# Fitting a minibinder to a loop and a sheet

How can a small protein hold both a loop that mixes acidic and greasy side chains and the largely nonpolar sheet beside it? Covering nonpolar surface is favorable, but taking water away from charged groups has a cost. This is the problem posed by a site on the T9SS type A sorting domain-containing protein of Polaribacter atrinae, here possibly a single domain of it.

Target sequence: MIPTIGNTYVYSAPENLAKYNWIIANGEIISSTNNLVEVKWNKEREQTLILRYQTFLGCSANINIKVDVKEDVSLAVDELGTDKTNLSVGPNPNNGQFSIDTSLALDNCKIAVFNVYGQKVYSESNVSLGGNIKEISIPNIQSGVYVLIVTHKNNRFDFKMIID

The starting binder has 69 residues and meets the target with a helix, three strands and their loops.

Starting sequence: DDNEKVAGYTRKELAEIIKELLLERNLWEPGMEVRWLAVPYGDRAKLTVFVFDGEDISPSVFVVPPKPN

Predicted complex (target, then binder):
């Protein structure tokens, strides 16, 4: 939907004109058929696609299509629990009772535990980690896979946890 | 790890499916961080996807059919 560098987009102009001449400065015309043009942009920010046309009465004029082109920003998705381990969480598996420890000194943390349906089953704010082992007990919790997320300022630590 | 499959999908395949779902559903913008997990759900895969926007956590759940032969 939003045009990005290196991707192809279709633009349209009114039908029923005698001649169509598509002009682009910072891009490439991939194909054109009368009032339709397929374009690949090469430069970011405000760009212009120009149609010079002629009516059946022989009058010539321009239509300027202004486009705000963005850089292609790749979406990266990372699986939980596959790399960073600044937290020591155990036992895993557990029965809803577990401990969090870390060598970091983290004040004012937020702790949340989510089930695989995205529901939050535990929440605690204003937690200090790193001086003492933090004990957590979630009573009456069903067996399954859970996600522990610890947030400290703009930093997040996640841990895949099994409760059985 | 990278060779473990859920409903016939590798981790790399599931990551691509998640990207497509997030973009299709307009659930992601540049600057948001994404974390996910997958669990078996019958012959399907249940994908729990967390989108982080600053301190905000937005969970989404997707159930995908088994990988076709």
């Amino acid at each position: 939907m939003i045009p990005t560098i290196g991707n192809t987009y279709v633009y349209s102009a009114p039908e029923n004109l005698a001649k169509y001449n598509w002009i682009i400065a910072n891009g490439e015309i991939i194909s054109s058929t009368n009032n339709l043009v397929e374009v690949k942009w090469n430069k970011e920010r405000e760009q212009t696609l120009i149609l010079r046309y002629q009516t059946f009465l022989g009058c010539s004029a321009n239509i300027n299509i202004k486009v705000d082109v963005k850089e292609d920003v790749s979406l990266a998705v990372d699986e939980l629990g596959t790399d960073k381990t600044n937290l020591s969480v155990g036992p895993n598996p557990n029965n809803g009772q577990f401990s969090i420890d870390t060598s970091l000194a983290l004040d004012n943390c937020k702790i949340a535990v989510f089930n695989v349906y995205g529901q939050k089953v535990y929440s605690e704010s204003n937690v200090s980690l790193g001086g003492n082992i933090k004990e957590i007990s979630i009573p009456n919790i069903q067996s399954g896979v859970y996600v522990l997320i610890v947030t400290h300022k703009n930093n997040r630590f996640d841990f895949k946890m099994i409760i059985d | 790890d990278d060779n473990e499959k859920v409903a016939g999908y590798t981790r790399k395949e599931l990551a691509e499916i998640i990207k497509e779902l997030l973009l299709e559903r307009n659930l992601w913008e540049p600057g948001m961080e994404v974390r996910w997990l997958a669990v078996p759900y019958g012959d399907r895969a249940k994908l729990t996807v967390f989108v982080f926007d600053g301190e905000d956590i937005s969970p989404s759940v997707f159930v995908v059919p088994p990988k076709p032969n």

All structures and shifts in binding here are predictions, not measurements. Every change is made to the binder, and each variant is built on and compared with the template, the best design so far.

## Around the target's acidic loop

Q: Is the R35→Y variant predicted to be better, worse or the same as the template for binding the target?

A: Worse. On the binder's first strand, R35 forms salt bridges with target D78 and D158. Tyrosine still lies against target D78 and L80 and hydrogen-bonds to R156, but the bridges go, as does the backbone bond from binder G54 to target R156. The new contacts apparently do not repay those losses.

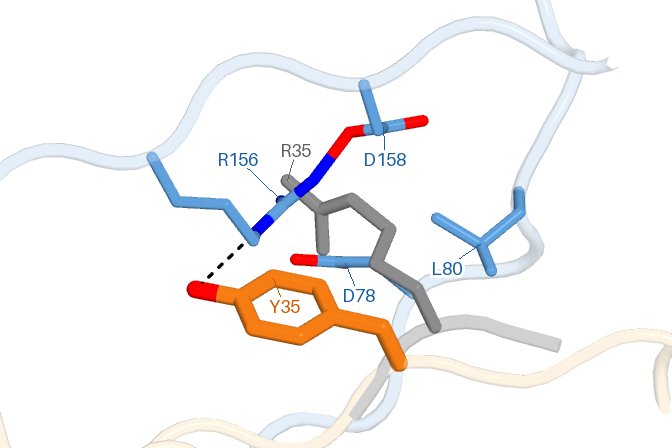
R35→Y beside target D78, L80, R156 and D158, with the old side chain gray, the new one orange and target residues blue. The close-ups each come from a single predicted structure, whose polar contacts are dashed; the text follows the consensus of the predictions, so the two can differ.

Q: Is W36→L expected to increase affinity for the target?

A: No; a large decrease is expected. Binder W36 lies across target V77, D78 and E79 while its backbone pairs with D78 and L80. With leucine, the complex cannot be modelled reliably. A flat ring may be needed to support this stretch of loop.

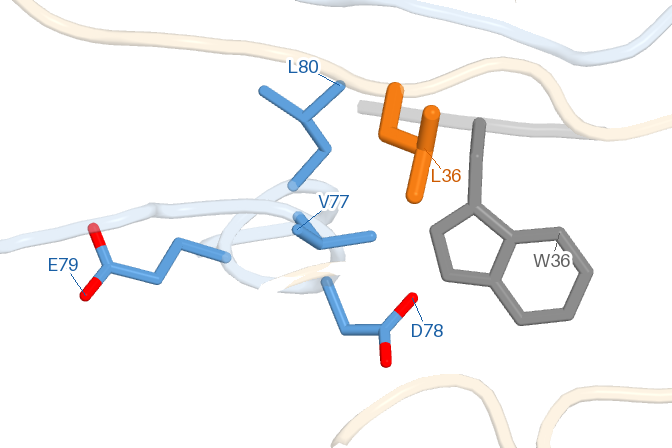
W36→L with target V77, D78, E79 and L80.

Q: Quick check on W28→V: predicted gain, loss or wash?

A: A wash. In this binder loop, valine touches target L75 just as tryptophan does, while nearby contacts rearrange. The large ring seems dispensable, so the template keeps W28 with no clear advantage either way.

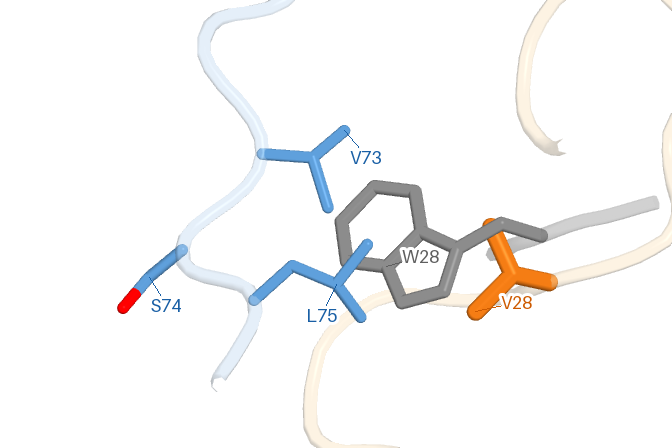
W28→V near target V73, S74 and L75.

## The sheet face

Q: How does predicted binding shift, if at all, with L37→A + F52→K?

A: It shifts far downward, and no dependable complex emerges. In the template, L37 on the first strand covers target L80 and V147, and F52 on the second covers I149 and R156. Alanine removes nonpolar bulk, and lysine brings positive charge toward an arginine. Either could be responsible.

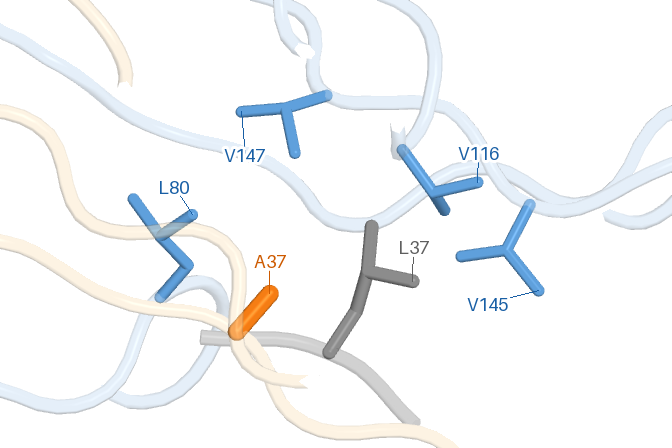
L37→A with target L80, V116, V145 and V147.

Q: Does F50→L enhance modelled binding to the target?

A: No, it reduces it. From the second strand, binder F50 spans target L80, F114, V147 and I149. Leucine reaches only V147 and I149. It is still greasy, but probably too small to cover this broad patch.

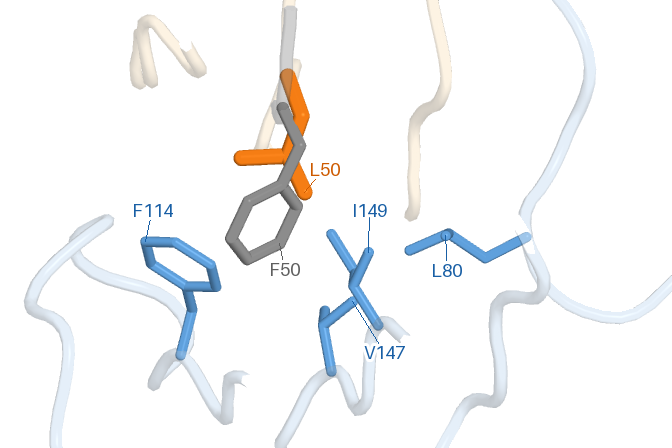
F50→L among target L80, F114, V147 and I149.

## Around target L75 and V77

Q: Is the A15→I variant predicted to bind more tightly than the template?

A: No; binding is weaker. On the binder's helix, alanine only grazes target V77, whereas isoleucine rests against it. The added contact does not explain the loss, although a β-branched side chain may sit poorly in this helix.

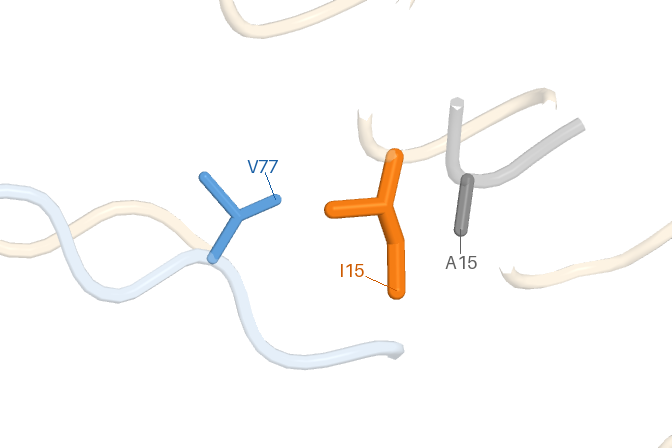
A15→I beside target V77.

Q: Does L22→Y + L23→M come out better, worse or the same in predicted binding?

A: Worse. Both helix leucines touch target L75. Methionine maintains that contact, but tyrosine nearly loses it, and binder K19 lets go of L75 too. A looser hold by the helix is a plausible cause, though the two changes cannot be separated.

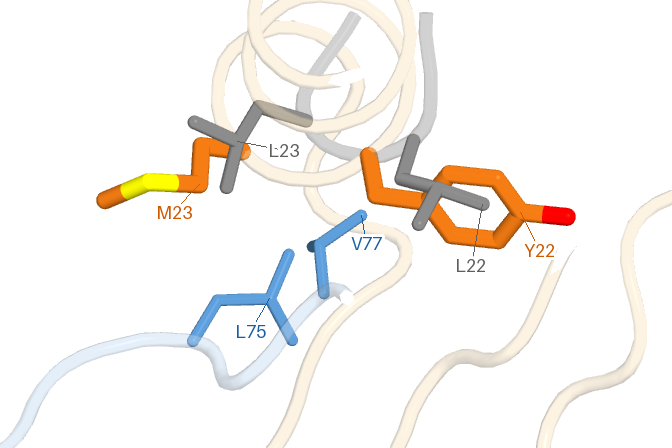
L22→Y + L23→M near target L75 and V77.

Q: Is A15→G + L23→F expected to raise affinity?

A: No; a decrease is expected. Glycine, like alanine, hardly reaches target V77, and phenylalanine gives up leucine's contact with target L75 without finding a stable partner. That loss could matter, as could glycine's tendency to destabilize helices.

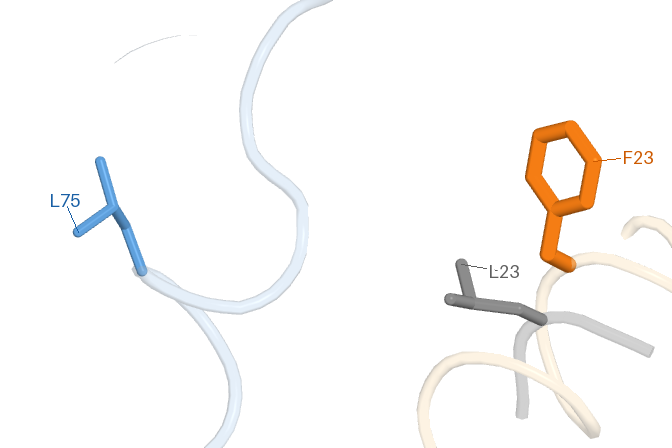
L23→F beside target L75.

Q: For V34→L + I57→L, is the forecast a gain, a loss or a wash?

A: A large loss, with no trustworthy placement of the binder. In the template, V34 touches target V77 and pairs its backbone with D78, while I57 on the third strand covers target F114 and I149. Both changes remove β-branching, which suits strands, but neither is tested alone.

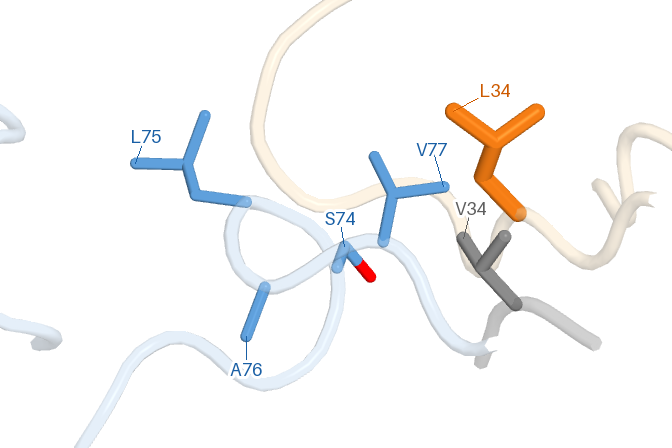
V34→L alongside target S74, L75, A76 and V77.

Q: Which way, if any, does W28→Y move predicted binding?

A: Downward. Tyrosine keeps the contact with target L75, and binder K46 now leans on target Y117. These contacts do not explain the decline, especially since the smaller valine is tolerated.

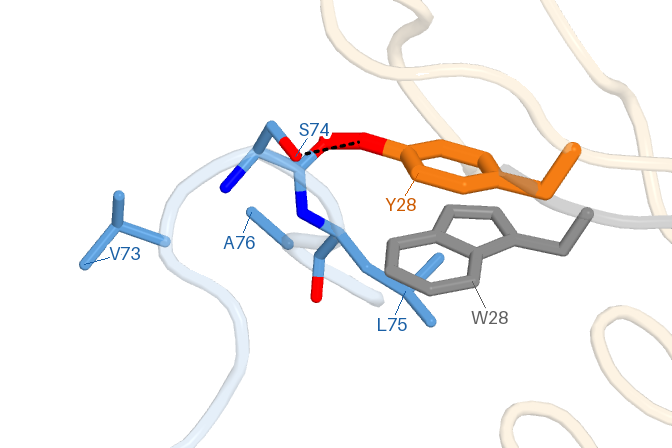
W28→Y near target V73, S74, L75 and A76.

## Along the binder's first strand

Q: Does W36→Y enhance binding in the model?

A: Yes, it does, and this variant becomes the template. Tyrosine preserves the contacts with target V77, D78 and E79 and the backbone pairing with D78 and L80. Binder A15 now meets target V77, and binder L37 trades target L80 for V145 and K160. Given the leucine result, the position seems to need a ring, with the smaller ring perhaps letting its neighbors settle better.

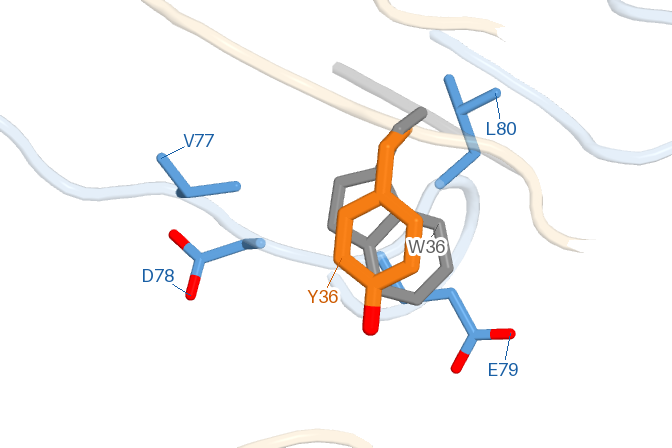
W36→Y with target V77, D78, E79 and L80.

Q: Is W28→H + V34→I predicted to bind more tightly than this template?

A: No; binding is weaker. Histidine keeps target L75 but loses the contact that W28 now makes with D72. Isoleucine adds contact with target L75 and backbone pairing with A76. Those additions bring no net gain, and which change is at fault is unclear.

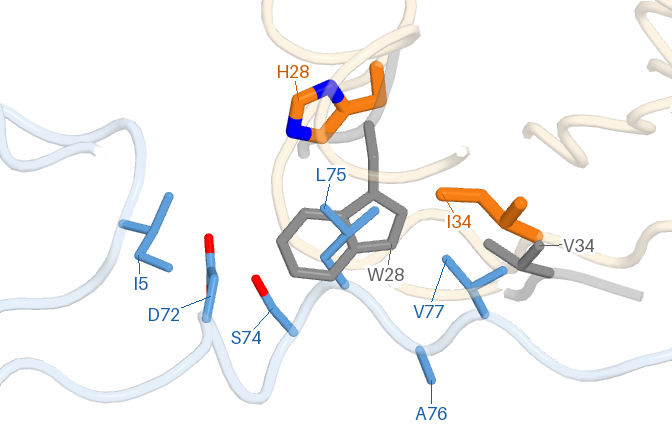
W28→H + V34→I near target D72, L75, A76 and V77.

Q: Is R35→F + L37→I modelled as better, worse or the same for binding?

A: Better, so both changes enter the template. Phenylalanine abandons salt bridges with target D78, D83 and D158 but spreads over D78, L80, I149, R156 and D158. Isoleucine exchanges target V145 and V147 for L80, keeping K160. Binder F52 also gains target T151, N154 and N155. Broader packing may outweigh the lost charge pairs, but this variant cannot divide the credit.

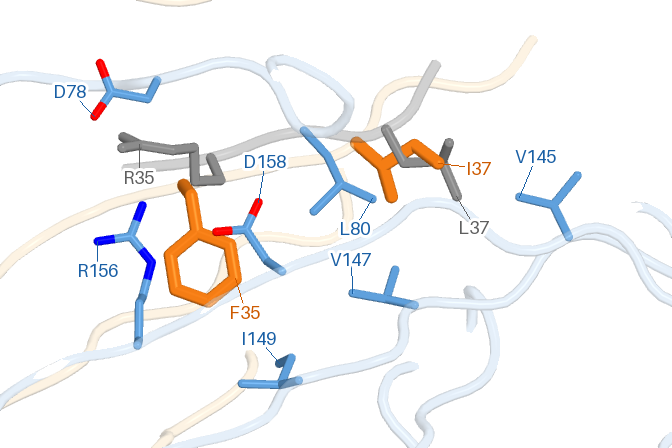
R35→F + L37→I with target D78, L80, V147, I149, R156 and D158.

Q: Should F35→W + G54→Q be expected to increase affinity?

A: No; a large decrease is expected, and the binder's position becomes uncertain. Tryptophan may overfill the space that F35 occupies between target L80, I149 and R156. Alternatively, the binder loop at G54, which skims target K153 and N154, may depend on glycine's flexibility.

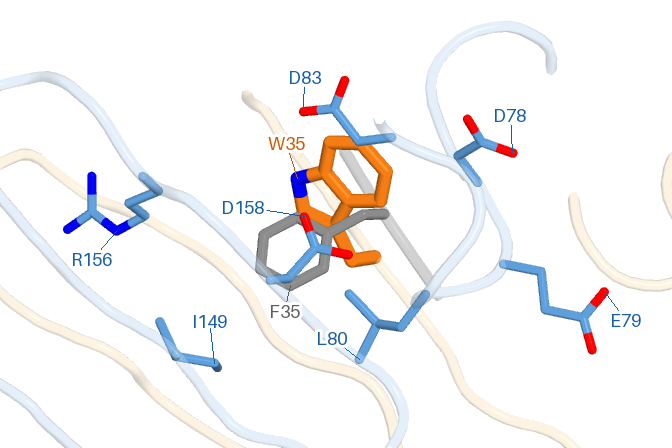
F35→W among target D78, L80, I149, R156 and D158.

Q: What is the prediction for I37→L + V39→L: gain, loss or wash?

A: A gain, and both changes are carried forward. Restored L37 keeps target L80 and K160 and recovers V147. V39 scarcely reaches target V116, whereas the longer leucine contacts both V116 and V145. Together they probably cover more of this nonpolar surface.

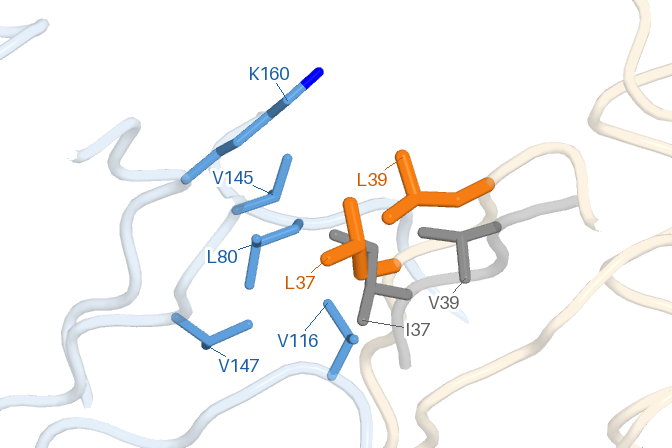
I37→L + V39→L with target L80, V116, V145, V147 and K160.

Q: How does computed binding shift with F35→R?

A: It shifts downward. Arginine restores the salt bridges with target D78, D83 and D158 but leaves I149 and R156, and binder L37 loses target L80 and V147. This lone change shows that phenylalanine is favored in this template, perhaps because exposed salt bridges are worth less than close packing. Tyrosine's poorer showing suggests that its hydroxyl, or the earlier surroundings, also matters.

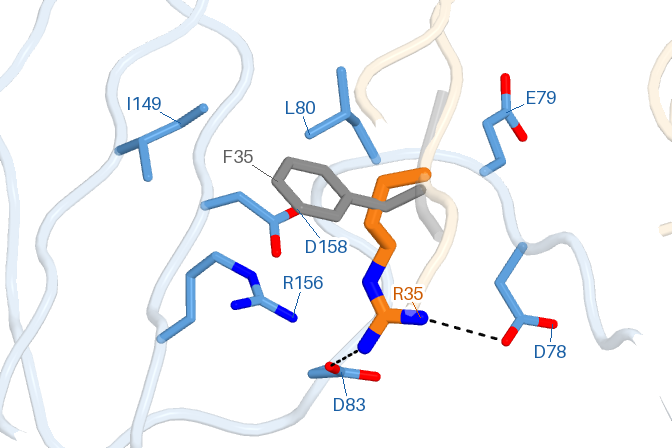
F35→R among target D78, L80, D83, I149, R156 and D158.

## The rim of the interface

Q: Does L23→I enhance predicted binding?

A: No, binding is essentially unaltered, and L23 stays. Both side chains reach from the helix to target I5 and L75, and isoleucine also touches N42. Their similar size and chemistry probably make them interchangeable here.

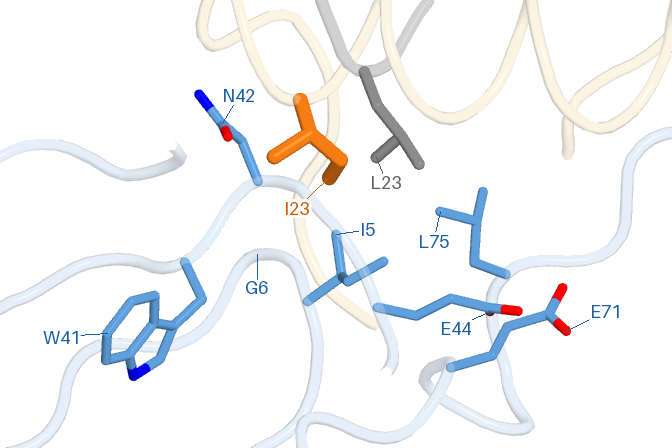
L23→I near target I5, N42 and L75.

Q: Is the K46→L variant predicted to bind more tightly than the template?

A: Yes, it is, and it becomes the template. On the second strand, K46 hydrogen-bonds to target Y117 in the starting design but by now only brushes V116 and Y117. Leucine settles against both, which likely suits these side chains better than a flexible, charged one does. Binder N26 also gains a hydrogen bond to target K40.

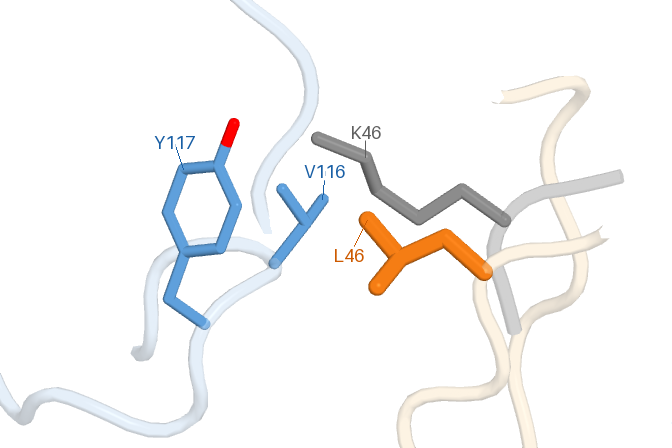
K46→L beside target V116 and Y117.

Q: On this template, is W28→Y predicted to be better, worse or the same?

A: About the same, so W28 remains. Tyrosine holds target L75 but drops D72 and S74, contacts that seem to add little. The same change is unfavorable in the starting design, so its effect may depend on the surroundings.

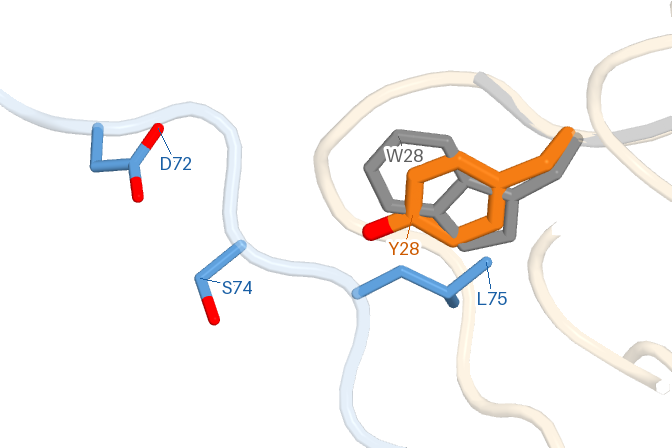
W28→Y near target D72, S74 and L75.

## What this target wants

The best design carries R35→F + W36→Y + V39→L + K46→L. Its interface is modelled with confidence, and it is predicted to bind far better than the starting design.

Final sequence: DDNEKVAGYTRKELAEIIKELLLERNLWEPGMEVFYLALPYGDRALLTVFVFDGEDISPSVFVVPPKPN

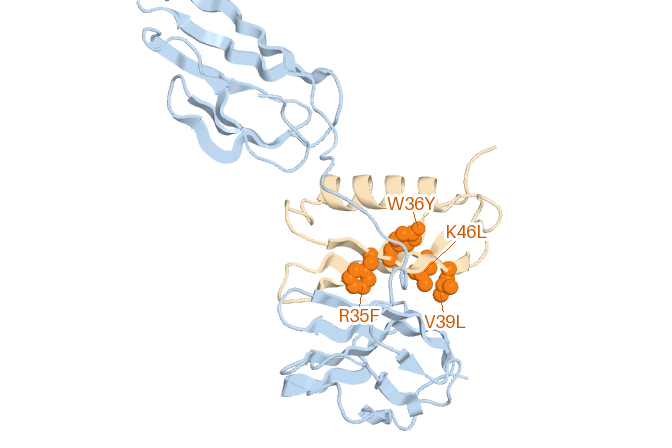
The whole final complex, with the target pale blue, the binder pale orange and side chains that differ from the start as orange spheres.

The predictions favor a binder strand that pairs its backbone with target D78 and L80, with an aromatic ring at position 36, preferably tyrosine. Next to it, phenylalanine at 35 is preferred to arginine despite the nearby acids.

Across the sheet, they favor continuous nonpolar cover: binder F50 over target F114, V147 and I149, and leucines at 37, 39 and 46 extending toward target V145, V116 and Y117. Support for L37 and L39, and for retaining V34, F52, G54 and I57, comes only from paired changes. Near target L75 and V77, the predictions suit a small residue at binder position 15 and leucine or isoleucine at 23, while position 28 tolerates some variety.

They argue against leucine at 36 or 50, isoleucine at 15, and assuming that any ring will serve at 35. An extra contact or salt bridge is no guarantee of better predicted binding here; the fit of each side chain appears to count for more.